# Nanobody mutations against a NADAR domain-containing protein

The target is a NADAR domain-containing protein from a marine sediment metagenome.

Target sequence: MNTIDSFRGTYAFFSNFYPAKVTYNGYTYQTSEHAFQAAKTTNKKDHDYIVNATLKQVKARSREIKSRWRPDWHSVKTVIMAEIVYHKFDQNPSLCARLKATGDAILIEGNWWRDTYWGVYEGKGKNMLGKVLMIVRNNL

Starting nanobody, numbered sequentially along the chain: QVQLQESGGGLVQAGGSLRLSCAASGNISSIIRTGWYRQAPGKEREFVAGIFFELTSYADSVKGRFTISRDNAKNTVYLQMNSLKPEDTAVYYCAAKLRPYDQYYWGQGTQVTVSS

Computed backbone of the complex, before any changes:
């Protein structure tokens, strides 16, 4: 069974930072990362602040408003990521085809920034983004 | 349009169990997520559990006690509630989120009352 463990180069399109528009909850975001960070917001002002960020700014802007994130964020973040990733590939047919072309390969978000929830760092982590990608691959 | 019908609520003593059902009808092929929410008197509606294909998620207050599952043949989502506590008393709502616009459809709710 083949394993893809880096979301760079040929597989950069698995990254939430890859430039692929996604419409989620009635708004079209420039990337999955913008959609994900915007999903934390509970009002239009905060939403606009996030969506007008550059890729380099979007995570920092989200942290600035952390006191105003939806109170259930940590309980829903994984299902929200799954919805966003589903829309990304459903709405971008060329990316959908590339995702499906990975067949049964195990998808792992290997990372150097120590993320053990969404990915794997030094052999440890839940790889939830990889799991979401494989679930979406199987249901598109 | 989707219609959701909850069932399985009732009165139970603390420590007991109930299973809620949410049967979906109508445009069910557009459902991308189904979830359970609850609202106690005087409180805001809160997330309980959600299911997206085989992916499940739970509020911290119910982890280890509640299990969400789906029977695709019956177009029904279940919430198995074990080790019930008085603080679980609420009206439980089923909700479905539909593509492509991510609109929510809600059931009418089913009362769960946990006596001490």
């Amino acid at each position: 069974m083949n394993t893809i463990d880096s979301f760079r180069g040929t597989y950069a399109f698995f990254s939430n930072f890859y430039p692929a528009k996604v419409t989620y909850n009635g708004y079209t975001y420039q990337t999955s990362e913008h959609a994900f960070q915007a999903a934390k917001t509970t009002n239009k002002k905060d939403h606009d602040y996030i969506v007008n960020a550059t890729l380099k700014q979007v995570k920092a802007r989200s942290r600035e408003i952390k006191s105003r994130w939806r109170p259930d964020w940590h309980s829903v973040k994984t299902v929200i990521m799954a919805e966003i990733v589903y829309h990304k590939f459903d709405q971008n047919p060329s990316l959908c085809a590339r995702l499906k072309a990975t067949g049964d390969a195990i998808l792992i978000e290997g990372n150097w920034w120590r993320d053990t929830y969404w990915g794997v760092y030094e052999g440890k982590g839940k790889n939830m983004l990889g799991k979401v990608l494989m679930i979406v691959r199987n249901n598109l | 349009q989707v219609q959701l019908q909850e069932s399985g609520g009732g009165l139970v003593q603390a420590g007991g169990s109930l299973r809620l059902s949410c049967a979906a009808s109508g445009n069910i092929s557009s459902i991308i997520r189904t979830g359970w929410y609850r609202q106690a008197p005087g409180k805001e509606r809160e997330f309980v559990a959600g299911i997206f294909f085989e992916l499940t998620s739970y509020a911290d207050s119910v982890k280890g006690r509640f299990t969400i599952s789906r029977d695709n043949a019956k177009n029904t989502v279940y919430l198995q509630m074990n080790s019930l506590k008085p603080e679980d008393t609420a009206v439980y709502y089923c909700a479905a989120k539909l593509r492509p616009y991510d609109q929510y459809y809600w059931g009418q709710g089913t009362q769960v009352t946990v006596s001490s």

All structures and binding outcomes here are predictions, with no experimental measurements behind them.

## A59Y

With A59Y, the binder is expected to bind about as tightly as the starting design. In CDR2, A59 only grazes target S75, while the larger tyrosine rests against target D72. Binder R33 also stops packing against target E83, so the net effect may be an even trade. The starting design remains the running best.

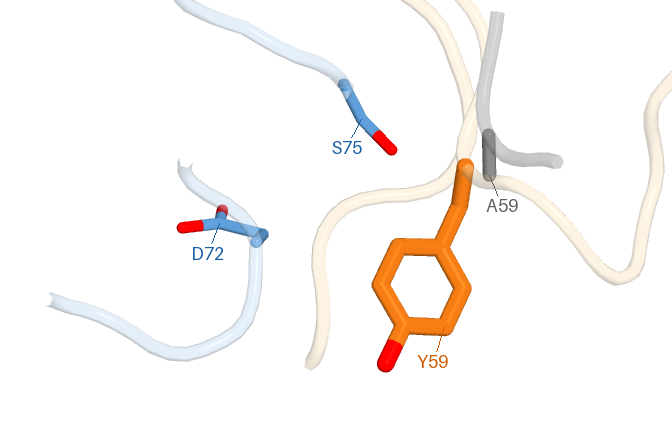
A59Y near target D72 and S75, with the old side chain in gray, the new one in orange and target residues in blue. The close-ups each come from a single predicted structure, whose polar contacts are dashed; some don't hold up in repeat predictions, and the text doesn't count them.

## R99K

Given R99K, the variant is expected to roughly equal the running best in binding the target. This CDR3 arginine lies against target Y86, and lysine hydrogen-bonds to that tyrosine instead. Both side chains are long and positively charged, which may make them interchangeable here. R99 stays.

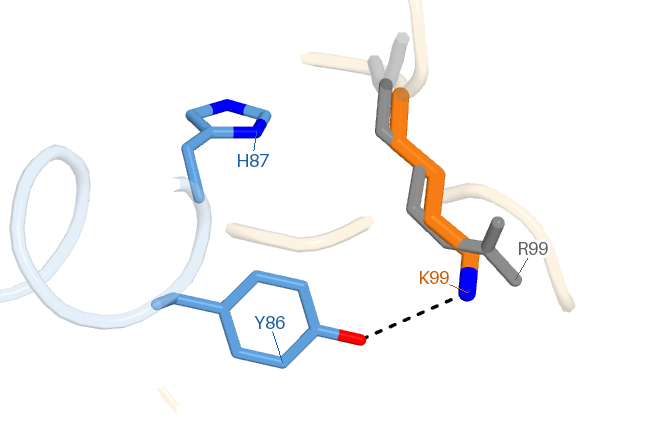
R99K beside target Y86 and H87.

## R33G/F53E/E54R

Carrying R33G/F53E/E54R, the binder is predicted to attach far less firmly. In CDR1, glycine gives up R33's salt bridge to target E83 and its packing against target V79 and E83. In CDR2, E53 still meets target I135 and N139 but loses F53's contact with target Y86. R54 touches target I135, as E54 does.

Putting a charge beside a hydrophobic patch could be costly, as could a flexible glycine, but the three effects can't be separated. A few contacts gained elsewhere don't compensate, and the variant is dropped.

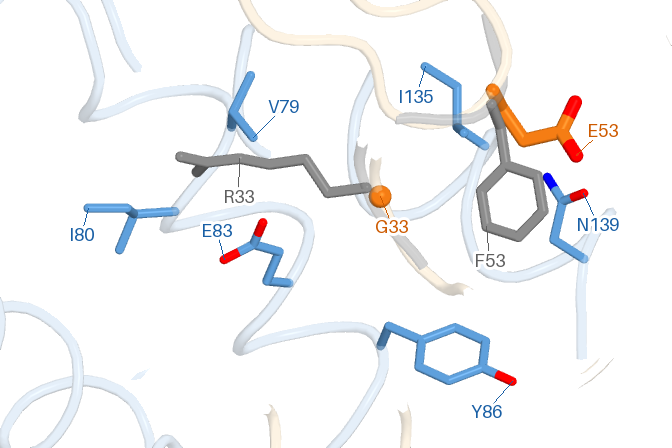
F53E and R33G with target V79, E83, Y86, I135 and N139.

## I32Y/F52W/K97Y

With I32Y/F52W/K97Y, the binder is expected to bind much less tightly. In CDR1, Y32 keeps the contact with target Y86 and adds a hydrogen bond to target H87. In CDR2, W52 adds target I135 to the A82, E83, Y86 and V136 patch that F52 covers.

In CDR3, Y97 leans on target H87 but loses lysine's salt bridge to target E83 and hydrogen bonds to target Y24 and N25. Binder D102 also loses its hydrogen bonds to target N25 and H87. Three larger aromatics together may crowd CDR3 out of position. None is kept.

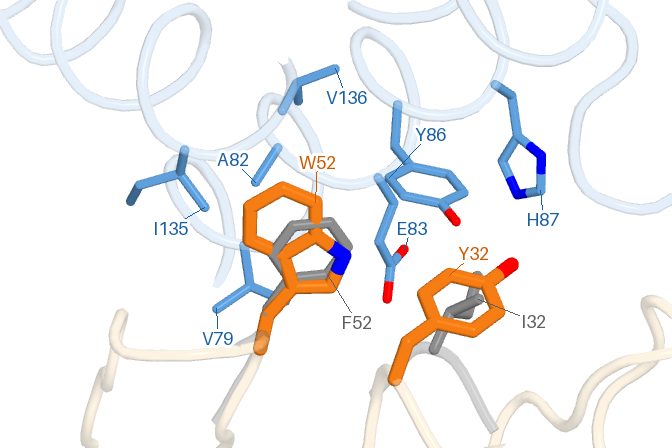
F52W and I32Y with target A82, E83, Y86, H87, I135 and V136.

## E54D

Given E54D, the variant is expected to match the running best in binding. In CDR2, E54 sits against target I135, which the shorter aspartate hardly reaches. That contact apparently contributes little, and E54 stays.

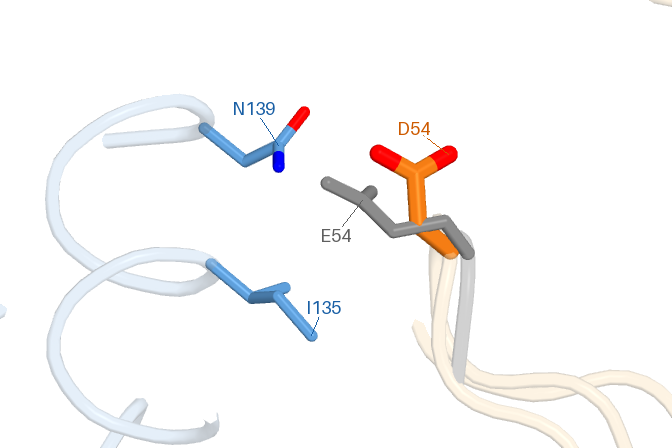
E54D near target I135 and N139.

## F53Y

Carrying F53Y, the binder is predicted to attach more firmly. Tyrosine retains this CDR2 ring's contacts with target Y86, I135 and N139. Nearby, binder F52 gains contact with target I135, and binder S57 hydrogen-bonds to the backbone of target S75.

A ring with a polar tip plausibly suits a patch that is part hydrophobic and part polar. The hydroxyl shows no hydrogen bond to the target, though, so the benefit may come from how the loop settles. This becomes the running best.

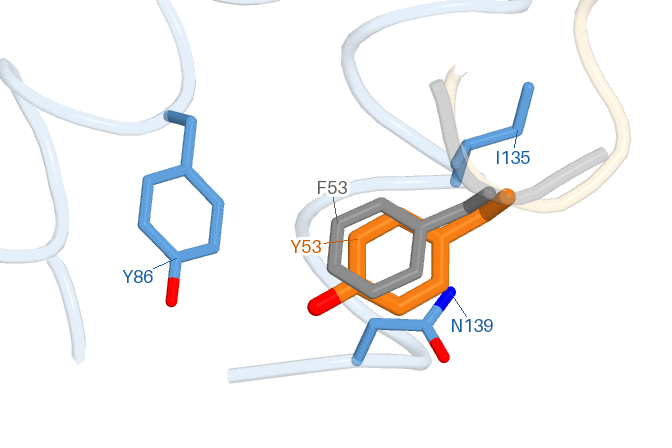
F53Y against target Y86, I135 and N139.

## R99K on the F53Y background

With R99K added, the binder is expected to bind just about as tightly as the running best. Lysine again swaps packing against target Y86 for a hydrogen bond to it, so the CDR2 change hasn't noticeably altered this position's tolerance. R99 is retained.

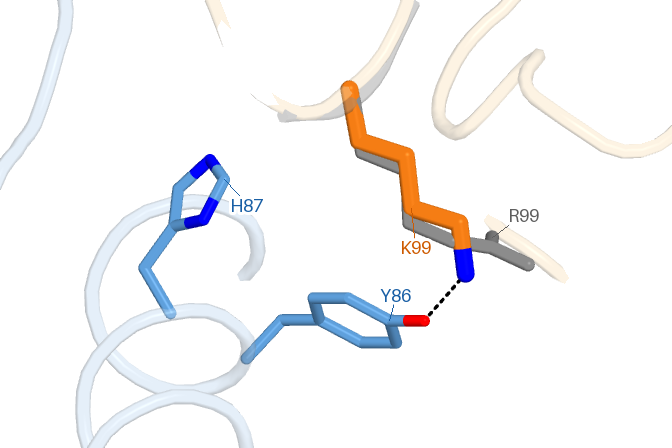
R99K next to target Y86 and H87.

## T56I

Given T56I, the variant is expected to fall short of the running best in binding. Neither side chain at this CDR2 position makes lasting contact with the target, but neighboring binder S57 loses its hydrogen bond to the target S75 backbone. Replacing a hydroxyl with a larger hydrophobic group may disturb the local structure. T56 stays.

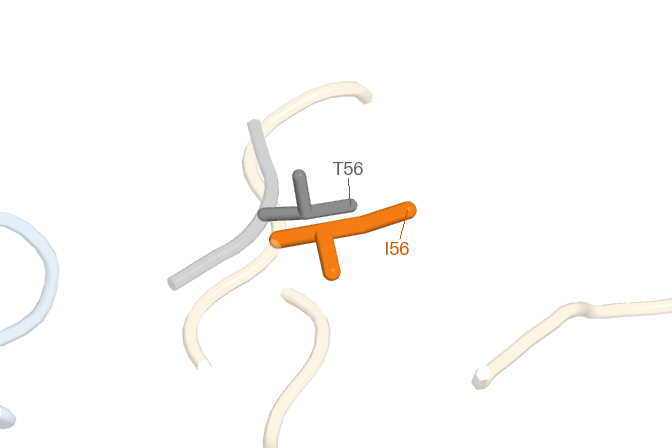
T56I, with no target residue close enough to draw.

## D102T

Carrying D102T, the binder is predicted to attach less firmly. In CDR3, D102 packs against target Y24, N25 and H87, and hydrogen-bonds to both H87 and the N25 backbone. Threonine keeps the backbone bond but loses the H87 bond and the N25 packing.

A branched side chain may fit this spot poorly, and binder R99's new contact with target D90 doesn't make up for it. The mutation is dropped.

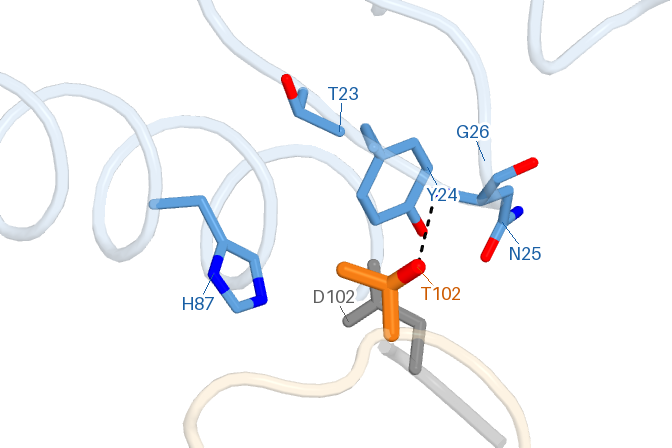
D102T among target Y24, N25 and H87.

## I32L

With I32L, the binder is expected to bind more tightly. In CDR1, I32 contacts only target Y86, whereas leucine reaches target E83 as well. The two side chains are the same size, but leucine branches farther from the backbone, which probably fits this face of the target helix better. I32L joins F53Y in the running best.

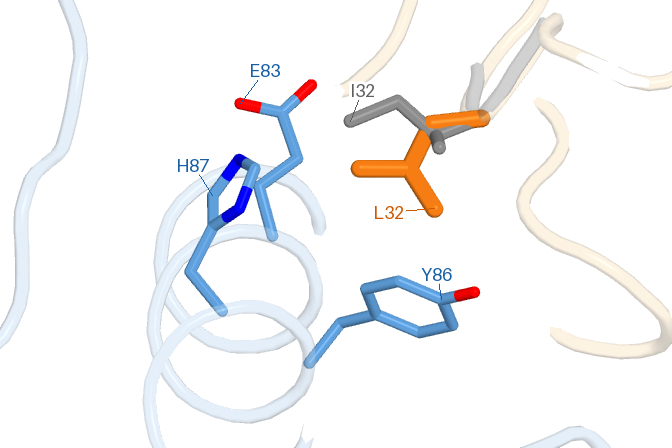
I32L beside target E83, Y86 and H87.

## K97V

Given K97V, the variant is expected to bind on a par with the running best. Valine forfeits this CDR3 lysine's salt bridge to target E83 and hydrogen bonds to target Y24 and N25, and only brushes E83. Meanwhile, binder framework residue F47 gains packing against target D72 and V79, plus a backbone hydrogen bond to D72.

Those gains may offset the losses. Polar contacts also carry a cost in shed water, so lysine's may be worth less than they look. K97 stays in the running best.

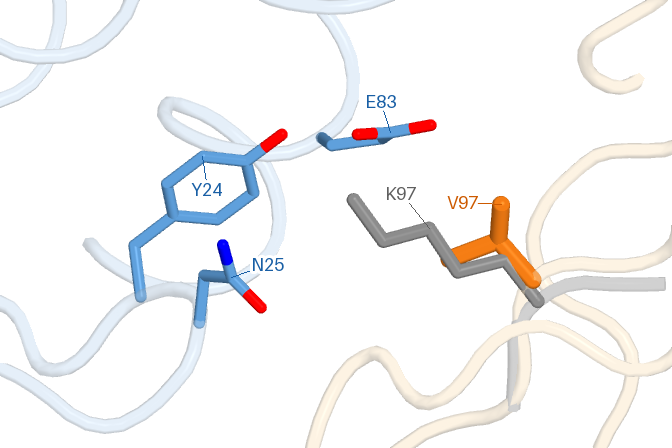
K97V near target Y24, N25 and E83.

## Q103P

Carrying Q103P, the binder is predicted to attach much less firmly. Neither residue at this CDR3 position holds a contact with the target. However, binder K97 loses its hydrogen bond to target Y24, and binder D102 loses its packing and hydrogen bond with target N25. Proline restricts the backbone and lacks an amide hydrogen, so it probably distorts the loop. Q103 stays.

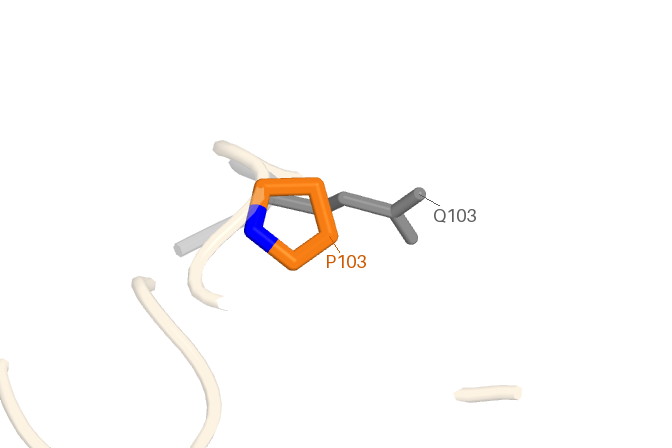
Q103P, with no target residue within drawing range.

## K97V/D102G/Y104A

With K97V/D102G/Y104A, all in CDR3, the binder is expected to bind more tightly. V97 packs against target E83 in place of lysine's polar contacts. G102 gives up aspartate's contacts with target Y24 and N25 and bonds to target H87 through its backbone. Position 104 has no persistent target contact before or after.

Binder F47 gains the same contacts as with K97V alone, while binder L32 loses target E83 and binder Y53 loses target Y86. Smaller side chains may let CDR3 lie closer to the target. Since K97V alone is neutral, the gain seems to need at least one of the other two mutations, though which is unresolved. All three enter the running best.

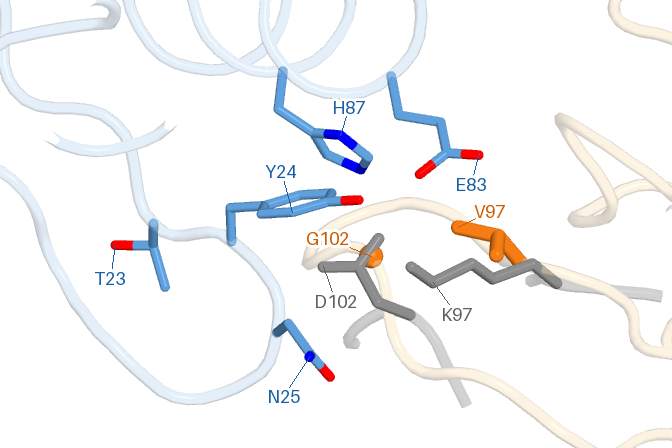
D102G and K97V with target Y24, N25, E83 and H87.

## Y101T

Given Y101T, the variant is expected to bind about as well as the running best. Threonine preserves this CDR3 residue's packing against target T23 and its backbone-to-backbone hydrogen bond with target N25, though a backbone bond to target H87 disappears. The ring itself seems dispensable, but with no gain, Y101 stays.

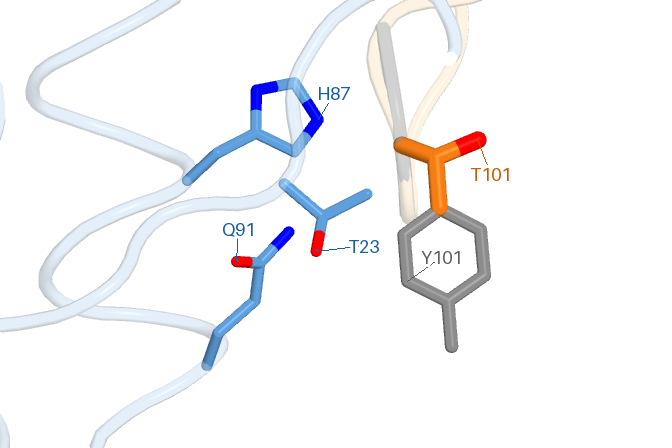
Y101T near target T23, H87 and Q91.

## R33A

Carrying R33A, the binder is predicted to attach with about equal firmness. Alanine in CDR1 still touches target E83 but loses the salt bridge and the contact with target V79. That salt bridge evidently adds little in this background, which cautions against blaming its loss for the R33G/F53E/E54R result. R33 is retained.

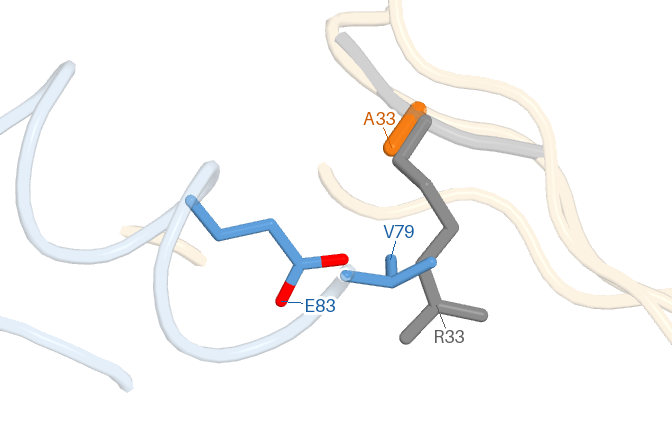
R33A beside target V79 and E83.

## Y58V/P100W/G102A

With Y58V/P100W/G102A, the binder is expected to bind less tightly. In CDR2, V58 loses only a faint contact with target S75. In CDR3, W100 has no stable target contact, whereas the P100 backbone hydrogen-bonds to target H87 and Q91. A102 touches target N25 but lacks glycine's backbone bond to H87.

Binder Y101 also loses its backbone bond to target N25, and binder V97 leaves target E83. Proline and glycine may together shape the loop for these bonds, but no single mutation can be blamed. The variant is dropped.

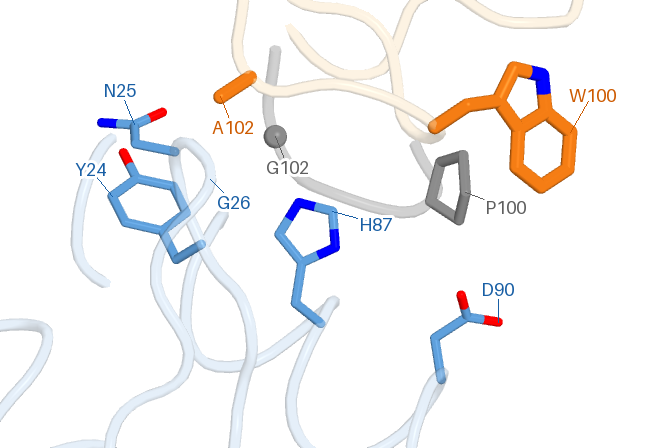
P100W and G102A with target Y24, N25, H87 and D90.

## R99N

Given R99N, the variant is expected to fall far short of the running best in binding. In CDR3, arginine rests against target Y86. Asparagine instead packs against target Y24, E83 and H87 and hydrogen-bonds to target N25 and E83.

These new contacts don't explain the drop, though such different partners suggest a rearranged pose. Since lysine is tolerated in earlier backgrounds, length or positive charge may be what matters here. R99 stays.

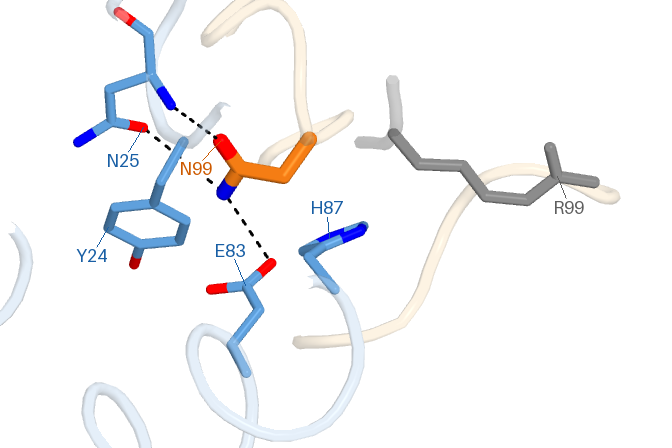
R99N with target Y24, N25, E83 and H87, with the old binder overlaid on the new pose.

## The overall best design

The best design carries I32L/F53Y/K97V/D102G/Y104A. It is predicted to bind far more tightly than the starting nanobody, with a confidently modelled interface.

Final sequence: QVQLQESGGGLVQAGGSLRLSCAASGNISSILRTGWYRQAPGKEREFVAGIFYELTSYADSVKGRFTISRDNAKNTVYLQMNSLKPEDTAVYYCAAVLRPYGQAYWGQGTQVTVSS

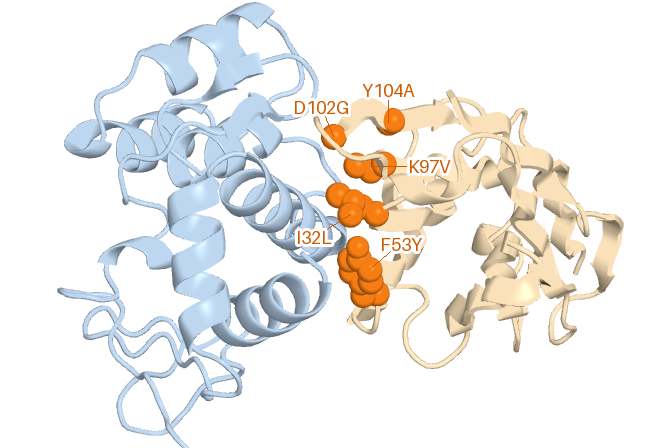
The final complex, with the target in pale blue, the binder in pale orange and side chains that differ from the start as orange spheres.

## What this target wants from a binder

The predictions favor hydrophobic and aromatic side chains against the target's helices. Binder L32 meets target Y86, F52 covers target A82, Y86, I135 and V136, and Y53 lies against target I135 and N139. Leucine is preferred to isoleucine at 32, and tyrosine to phenylalanine at 53. Binder F47 and L55 extend the interface across target D72 to V79, although neither is tested by mutation.

In CDR3, the models favor the compact V97/G102/A104 combination, with the backbone of binder residues 100 to 102 hydrogen-bonding to target N25, H87 and Q91. Position 99 appears to want a long, positively charged side chain beside target Y86. Binder positions 33, 54, 59 and 101 tolerate the single substitutions tried, and neither salt bridge to target E83 looks essential.

The predictions argue against isoleucine at binder position 56, asparagine at 99, threonine at 102 and proline at 103. They also disfavor R33G/F53E/E54R, I32Y/F52W/K97Y and Y58V/P100W/G102A as combinations. Changes that disturb the loops appear costly, even when the mutated residue has no steady contact with the target.